The target is a bacterial glycerol-3-phosphate cytidylyltransferase, and the binder is a 90-residue miniprotein. All structures and binding effects described here come from computation, and none has been measured in the laboratory.

Target sequence: MKKVITYGTFDLLHPGHIHLLRRARALGDYLIVGVSTDDFNHKKNKNAFHNYADRRTIVEAIRYVDQVIPETSWEQKPDDILTYDIDIFVMGDDWRGQFDDLKTYCDVVYLPRTTGISTSKIKKSHLF

Starting binder sequence: MKKLKFKDLSVKSKLFVINLMDKIIEENPNASIEELLEIFVERALNYDDESENFLEFKKEFEENNLSSEDEEEDRSDLAEFALEYLADLQ

A model of the two together, with the target as the first chain:
Amino acid sequence: MKKVITYGTFDLLHPGHIHLLRRARALGDYLIVGVSTDDFNHKKNKNAFHNYADRRTIVEAIRYVDQVIPETSWEQKPDDILTYDIDIFVMGDDWRGQFDDLKTYCDVVYLPRTTGISTSKIKKSHLF
Amino acid sequence: MKKLKFKDLSVKSKLFVINLMDKIIEENPNASIEELLEIFVERALNYDDESENFLEFKKEFEENNLSSEDEEEDRSDLAEFALEYLADLQ
């Protein structure tokens, strides 16, 4: 079993979030998503439109997500990788290189932004 | 059995399949699943970029799935990787 983890605020979801999670899930068998708490977002000088509880509820409902955990600090990622036996750490390509120190713990993958991929194509194909 | 499935592929090999299929889907918004699989097979067989992901995919395919005597089996195996990726979207 290969476990995958990714992190983000996941506020005001749009198709790009779903494409990222789908591709992350496809790399393994189990996807854990760390959702930034409101306090952690404040430390990042960031304000989400939805609070943590609502963002967590929404992310937990996404088909590709197997488990949600809180993201409370910059430093938790090595601990999470060890605690959850993570094989693959995934972030969007905007973060390329910034998590390369995690390569001593597991595979680190940066996924490029995809444009134009739509759920209507997938629904037409009867996968839904 | 020696025959690999999509979920058995290495991370680099999975990325090859994922990235190629996602590009094909983006380029062909009205294509059927069967058309998408055919495009994937043709591009994989004619792939000429020596990227790290492709080289790992080629190595794994040659070691585990390739039949040098049966091109239709090789095409079917390639299509299965793409189909299994699409099924993982559930």

The site centers on a target helix that presents Arg22, Arg23, Ala26 and Leu27, flanked by the strand residues Ile88 and Val109 and the loop residues Tyr64 and Thr115. The starting binder meets it with its first and fourth helices. Each variant is built on and compared with the reference, the best design up to that point. Mutations always refer to the binder.

F6V shortens a binder loop residue, Phe6, which grazes target Ala26. As a result of F6V, predicted affinity falls, and the reference is kept. The variant cannot be placed reliably on the target. So faint a contact hardly explains the loss, though the ring may also support the binder's own loop.

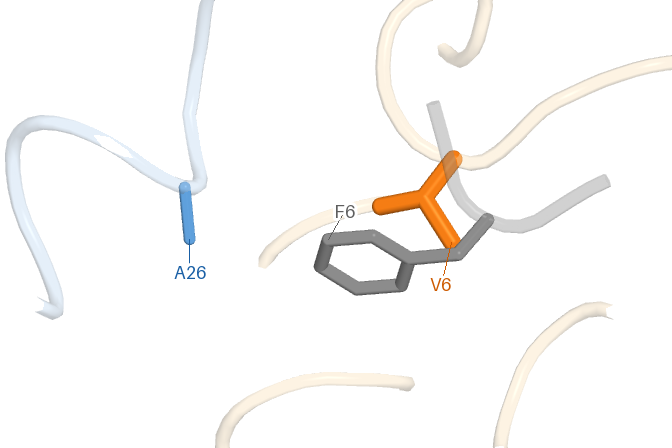
F6V beside target Ala26, with the old side chain in gray, the new one in orange and the target in blue, as in all close-ups. In every panel, a dashed line is a polar contact in that particular model; the text counts only contacts that most of the models share.

I18W and L89I are introduced together. Binder Ile18, in the first helix, rests against target Arg23, Ala26 and Leu27, while Leu89, in the fourth, touches target Arg22 and hydrogen-bonds through its backbone to Tyr64. The variant is a predicted regression from the reference and is set aside. Its position on the target is uncertain. Tryptophan may be too bulky for this close-fitting spot, but the two effects cannot be separated.

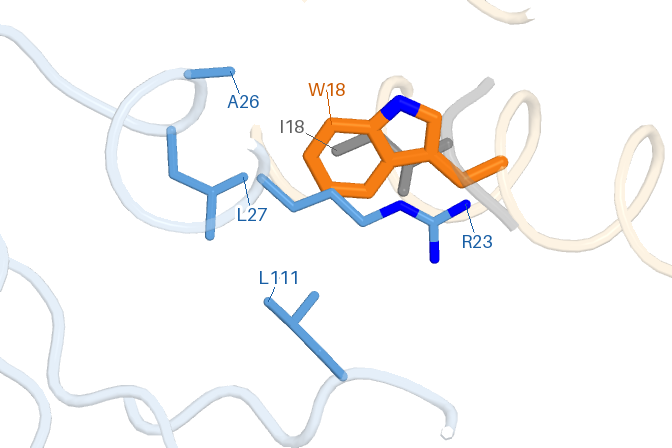
I18W with target Arg23, Ala26, Leu27 and Leu111.

The next variant pairs I25L with Y85E. Binder Ile25, in the first helix, has no stable target contact, and Tyr85, in the fourth, lies on target Ala26. Following these mutations, the modelled complex shows impaired binding, so neither is retained. No dependable binding geometry emerges. A carboxylate is plausibly a poor cover for an alanine methyl group, although I25L may contribute.

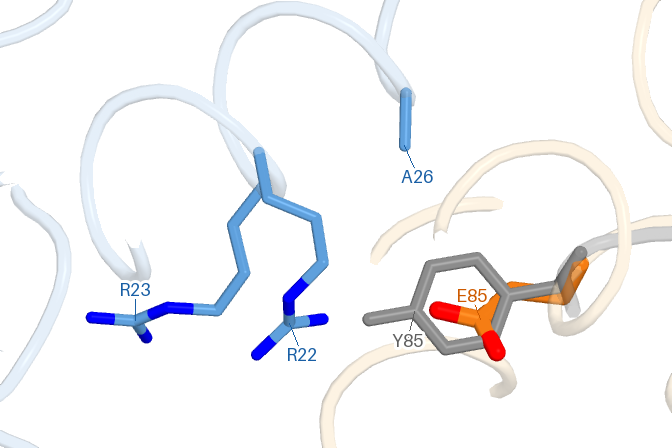
Y85E, overlaid on the reference pose, with target Arg22, Arg23 and Ala26.

N19D places a negative charge in the first helix, where binder Asn19 makes no lasting contact with the target. Taken on its own, N19D appears to favor binding in the prediction, and this variant becomes the reference. Asp19 forms a salt bridge with target Arg23, while binder Leu15 loses touch with target Val109. Added charge complementarity with the arginine probably outweighs the lost nonpolar contact.

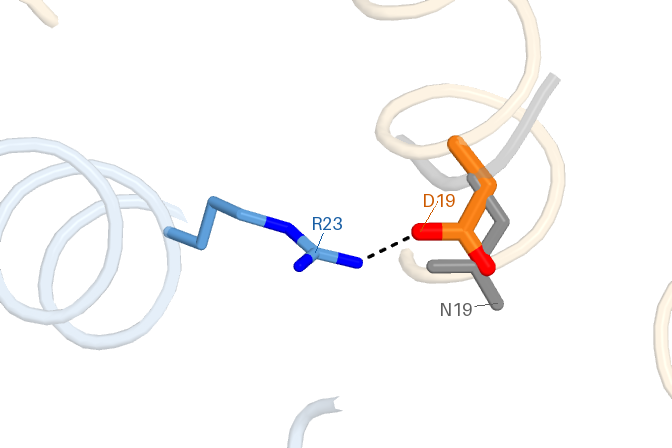
N19D with target Arg23.

K14I replaces binder Lys14, a first-helix residue that lies against target Leu27 and hydrogen-bonds to its backbone, while sitting near the like charge of target Lys2. As a result of K14I, computed affinity drops sharply, and the reference stands. The variant finds no well-defined position. Isoleucine removes the possible repulsion but cannot donate a side-chain hydrogen bond, which suggests that the bond and the reach of lysine matter more.

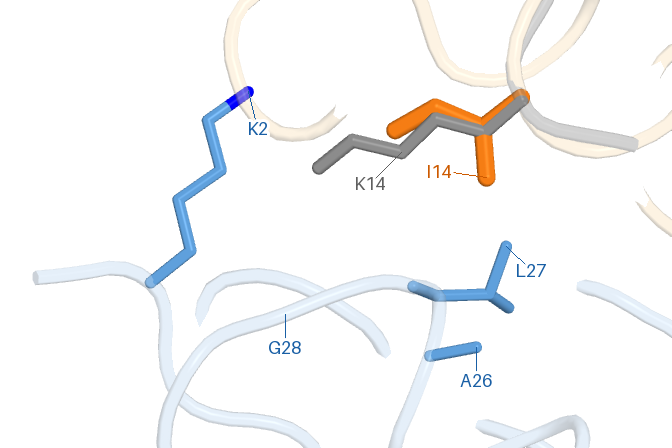
K14I, overlaid on the reference pose, with target Lys2, Ala26, Leu27 and Gly28.

D22L and D88E alter two binder aspartates. Asp22, in the first helix, forms salt bridges with target Arg22 and Arg23, and Asp88, in the fourth, only brushes target Ala26. The pair is predicted to be a large regression and is dropped. How it would dock is unresolved. Loss of the salt bridges is the likelier cause, since D88E preserves its charge.

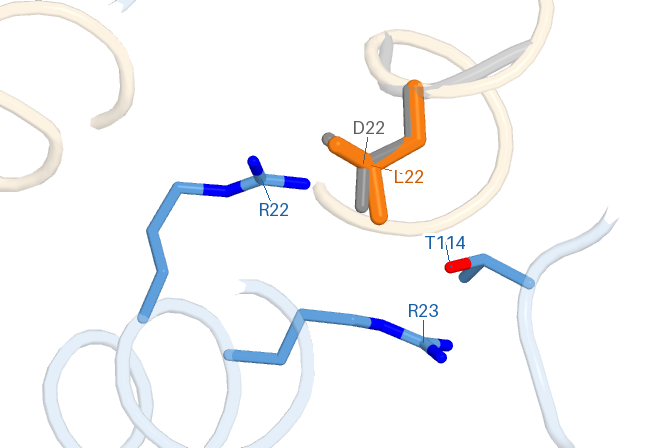
D22L, overlaid on the reference pose, with target Arg22, Arg23 and Thr114.

D22A alone trims the same arginine-pairing aspartate to a methyl group. Following D22A, the modelled complex shows severely impaired binding, and Asp22 stays. No reliable arrangement is found. Alanine adds no bulk and suits a helix, so the missing carboxylate is the most plausible explanation.

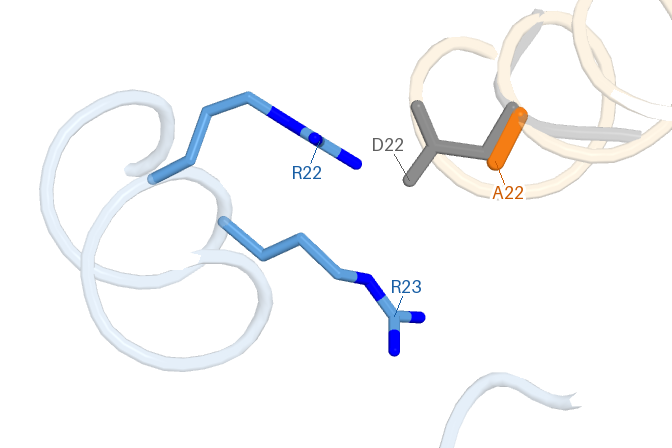
D22A, overlaid on the reference pose, with target Arg22 and Arg23.

D19H is combined with Q90N. Binder Asp19 pairs with target Arg23, and the terminal Gln90 leans on target Phe128. Taken together, the mutations appear to disfavor predicted binding and are not adopted. The placement of this variant is doubtful. Histidine gives up the charge introduced by N19D, a reasonable cause, though the shorter side chain at position 90 may share responsibility.

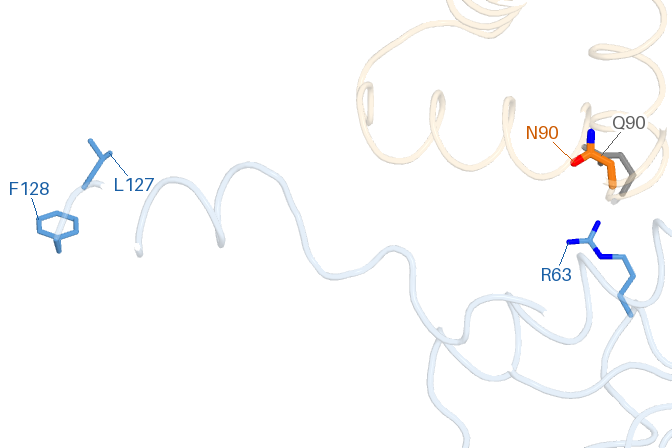
Q90N with target Arg63, Leu127 and Phe128.

D22W and Q90F put aromatic rings in place of the binder aspartate that bridges target Arg22 and Arg23 and the glutamine that touches target Phe128. As a result, much of the predicted affinity is lost, and the reference is unchanged. The complex is again poorly defined. Small, medium and large uncharged residues at position 22 have now all accompanied large losses, pointing to a need for charge, while the effect of Q90F remains unknown.

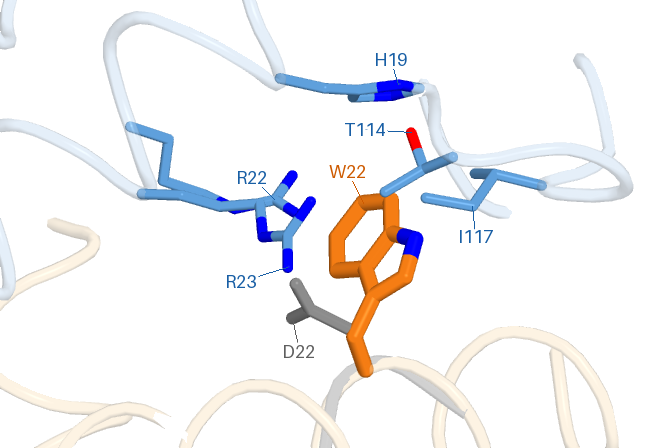
D22W, overlaid on the reference pose, with target His19, Arg22, Arg23, Thr114 and Ile117.

V11M is tested alongside K14I. Binder Val11, in the first helix, contacts target Ile88, and Lys14 holds the side chain and backbone of target Leu27. The computed result is a large regression, and the variant is discarded. It has no trustworthy docking position. K14I causes a large loss by itself, so the result shows only that methionine at position 11 does not rescue it.

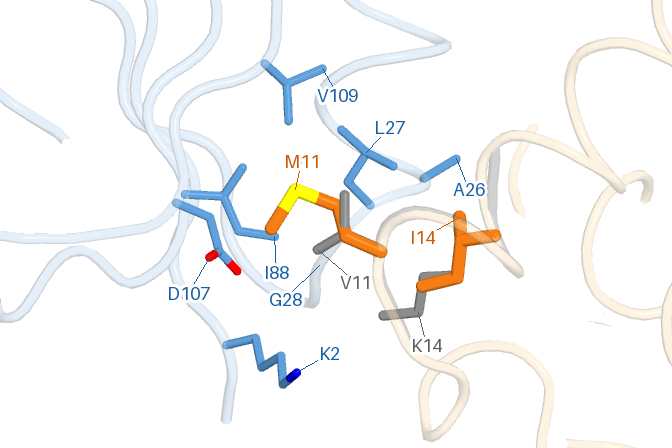
V11M and K14I, overlaid on the reference pose, with target Lys2, Leu27, Ile88, Asp107 and Val109.

I25V removes one carbon from binder Ile25, which has no persistent partner on the target. Following I25V, the modelled complex shows essentially unchanged binding, and the reference keeps isoleucine. The binder shifts, but Val25 also stays clear of the target. A conservative change outside the contact surface is apparently tolerated.

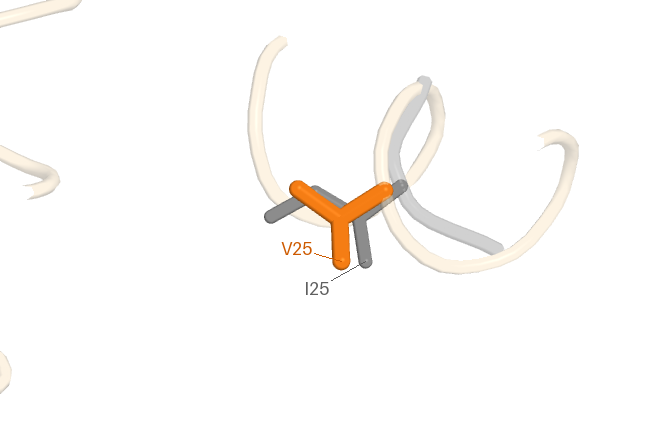
I25V, with the old binder overlaid on the new pose and no target residue near enough to draw.

A87E and L89Y both lie in the fourth helix. Binder Ala87 has no regular target contact, and Leu89 in the current reference touches only target Arg22. Taken together, they appear to favor predicted binding, and both enter the reference. In a shifted pose, Tyr89 spreads over target Arg22, Arg25 and Ala26 and makes a backbone hydrogen bond to Tyr64, whereas Glu87 just reaches target Arg63. Binder Phe6 settles on target Ala26, Leu15 regains target Val109, and the Asp88 backbone hydrogen-bonds to target Arg63. A broad ring suits the flat guanidinium groups and aliphatic stems of arginines, making L89Y the likelier contributor, but it is not tested alone.

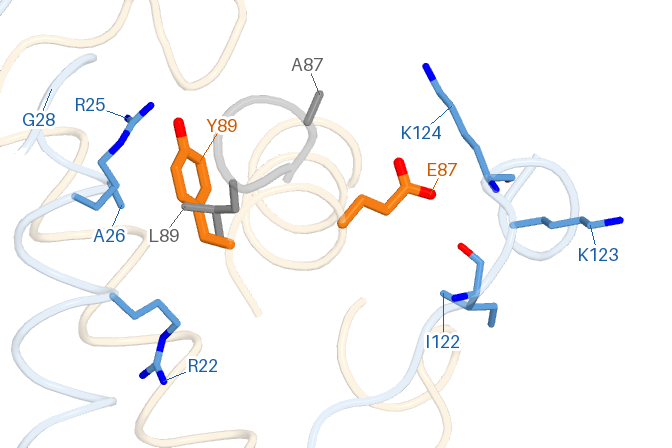
L89Y and A87E with nearby target residues, including Arg22, Arg25 and Ala26.

V11H and D19E change the first helix. Binder Val11 sits against target Ile88, and Asp19 has no consistent contact in this reference's pose. As a result of the pair, predicted affinity declines steeply, and neither is carried forward. The binder moves, with His11 touching target Ile88 and Asp107, Glu19 skimming target Pro112, and Lys14 gaining a hydrogen bond to the target Ala26 backbone. These contacts do not explain so large a loss, although a polar ring may fit poorly against isoleucine.

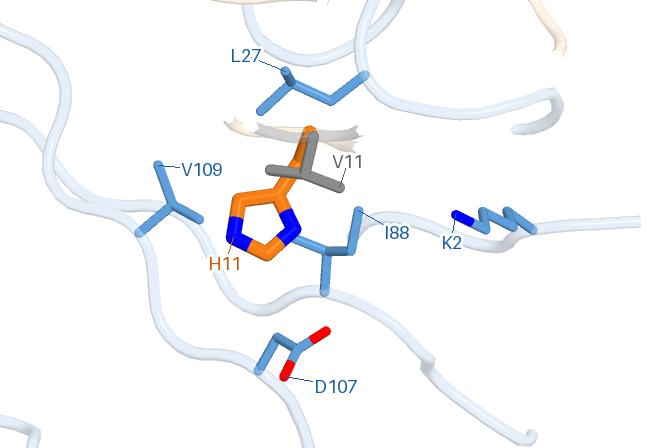
V11H with target Lys2, Leu27, Ile88, Asp107 and Val109.

I18L is paired with I25Y. Binder Ile18 now contacts target Arg23 and Ala26, while Ile25 still has no stable partner. The variant is a modelled regression, and both isoleucines remain. Leu18 meets target Ala26 and Leu27, and Tyr25 makes no lasting contact. As the pose shifts, binder Tyr85 leaves target Ala26, Tyr89 leaves target Arg25, and Asp88 loses its hydrogen bond to target Arg63. Either mutation could be loosening the fourth helix from the site.

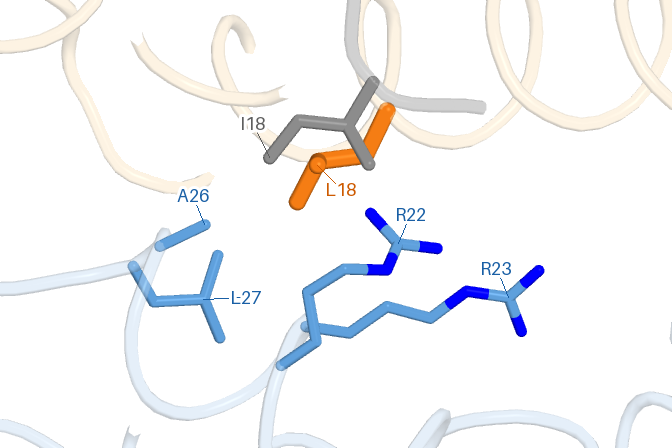
I18L, with the old binder overlaid on the new pose, beside target Arg22, Arg23, Ala26 and Leu27.

F6Y adds a hydroxyl to the binder loop residue resting on target Ala26, and D74N neutralizes a fourth-helix aspartate with no steady partner. Following these mutations, the modelled complex shows improved binding and becomes the reference. Tyr6 hydrogen-bonds to the target Ala26 backbone, while Asn74 stays off the interface. The pose adjusts so that binder Ile18 regains target Leu27 and Tyr89 releases target Arg22. Keeping the ring while adding a donor probably helps, consistent with the F6V result, though D74N may also play a part.

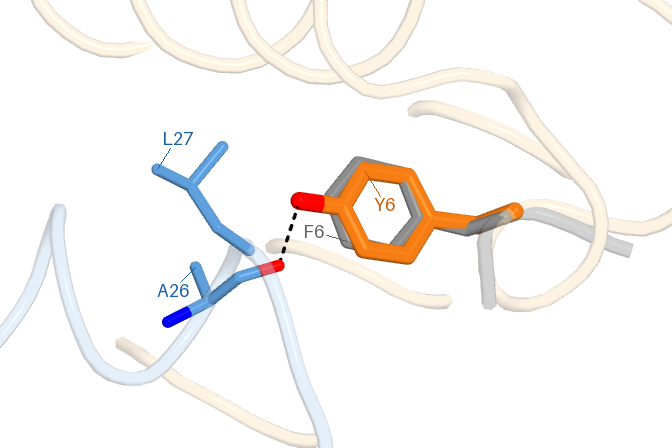
F6Y, with the old binder overlaid on the new pose, beside target Ala26 and Leu27.

K23S and R43Y replace positively charged binder residues in the first and second helices, neither of which holds a stable contact with the target. Taken together, they appear to favor computed binding, and the variant becomes the reference. Ser23 touches target Ile117 and hydrogen-bonds to its backbone, and Tyr43 covers target Ile117 and Ile122. With the pose shifted, binder Leu20 also reaches target Ile117, Ile24 meets target Thr119, and Glu27 hydrogen-bonds to the Thr119 backbone. A small serine may let this target loop approach while tyrosine supplies a nonpolar surface, but their separate contributions are unknown.

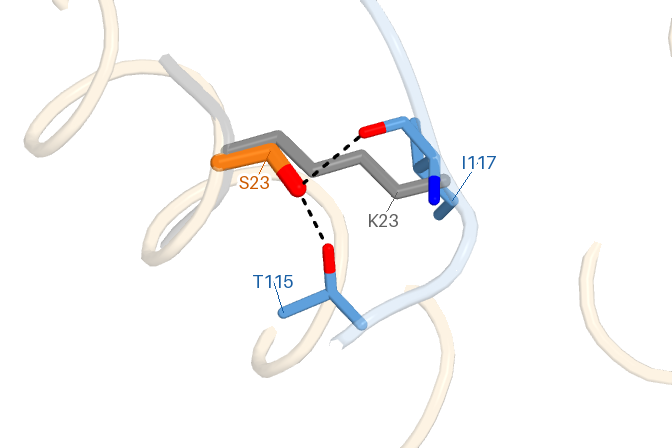
K23S, with the old binder overlaid on the new pose, beside target Thr115 and Ile117.

This variant is the best design overall, carrying F6Y, N19D, K23S, R43Y, D74N, A87E and L89Y. Its predicted binding is far better than that of the starting binder, and its interface is modelled with confidence.

Final binder sequence: MKKLKYKDLSVKSKLFVIDLMDSIIEENPNASIEELLEIFVEYALNYDDESENFLEFKKEFEENNLSSEDEEENRSDLAEFALEYLEDYQ

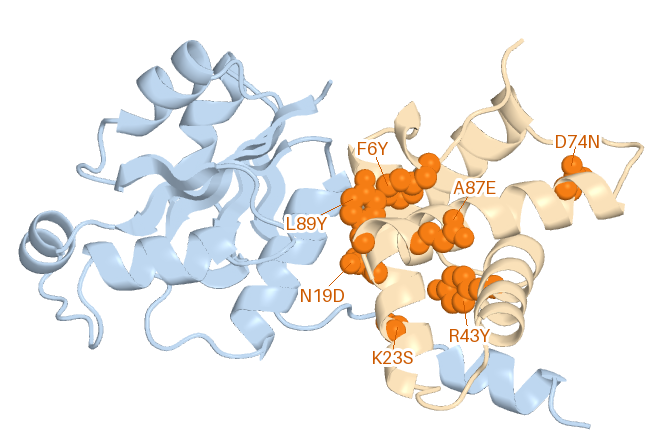
The whole final complex, with the target in pale blue, the binder in pale orange and side chains that differ from the start as orange spheres.

For this target, the predictions favor a binder that meets the Arg22 and Arg23 pair with aspartates at positions 22 and 19, and that keeps Lys14 to hydrogen-bond with the target Leu27 backbone. These three positions have the clearest support from single mutations. Around them, the favored design sets binder Val11, Leu15 and Ile18 against the nonpolar surface of target Ile88, Val109, Leu27 and Ala26, and surrounds target Ala26 with tyrosines at positions 6, 85 and 89. It also extends onto the target segment from Ile117 to Ile122, using a small polar residue at binder position 23, an aromatic one at 43, nonpolar Leu20 and Ile24, and hydrogen bonds from Glu27.

The predictions argue most strongly against removing the charge at binder position 22 or putting isoleucine at 14, and also against shrinking the ring at 6 to valine. Replacing Val11 or Ile18, exchanging Asp19 for histidine or glutamate, and making position 85 acidic all accompany predicted losses, but only in paired mutations, so those warnings are less certain.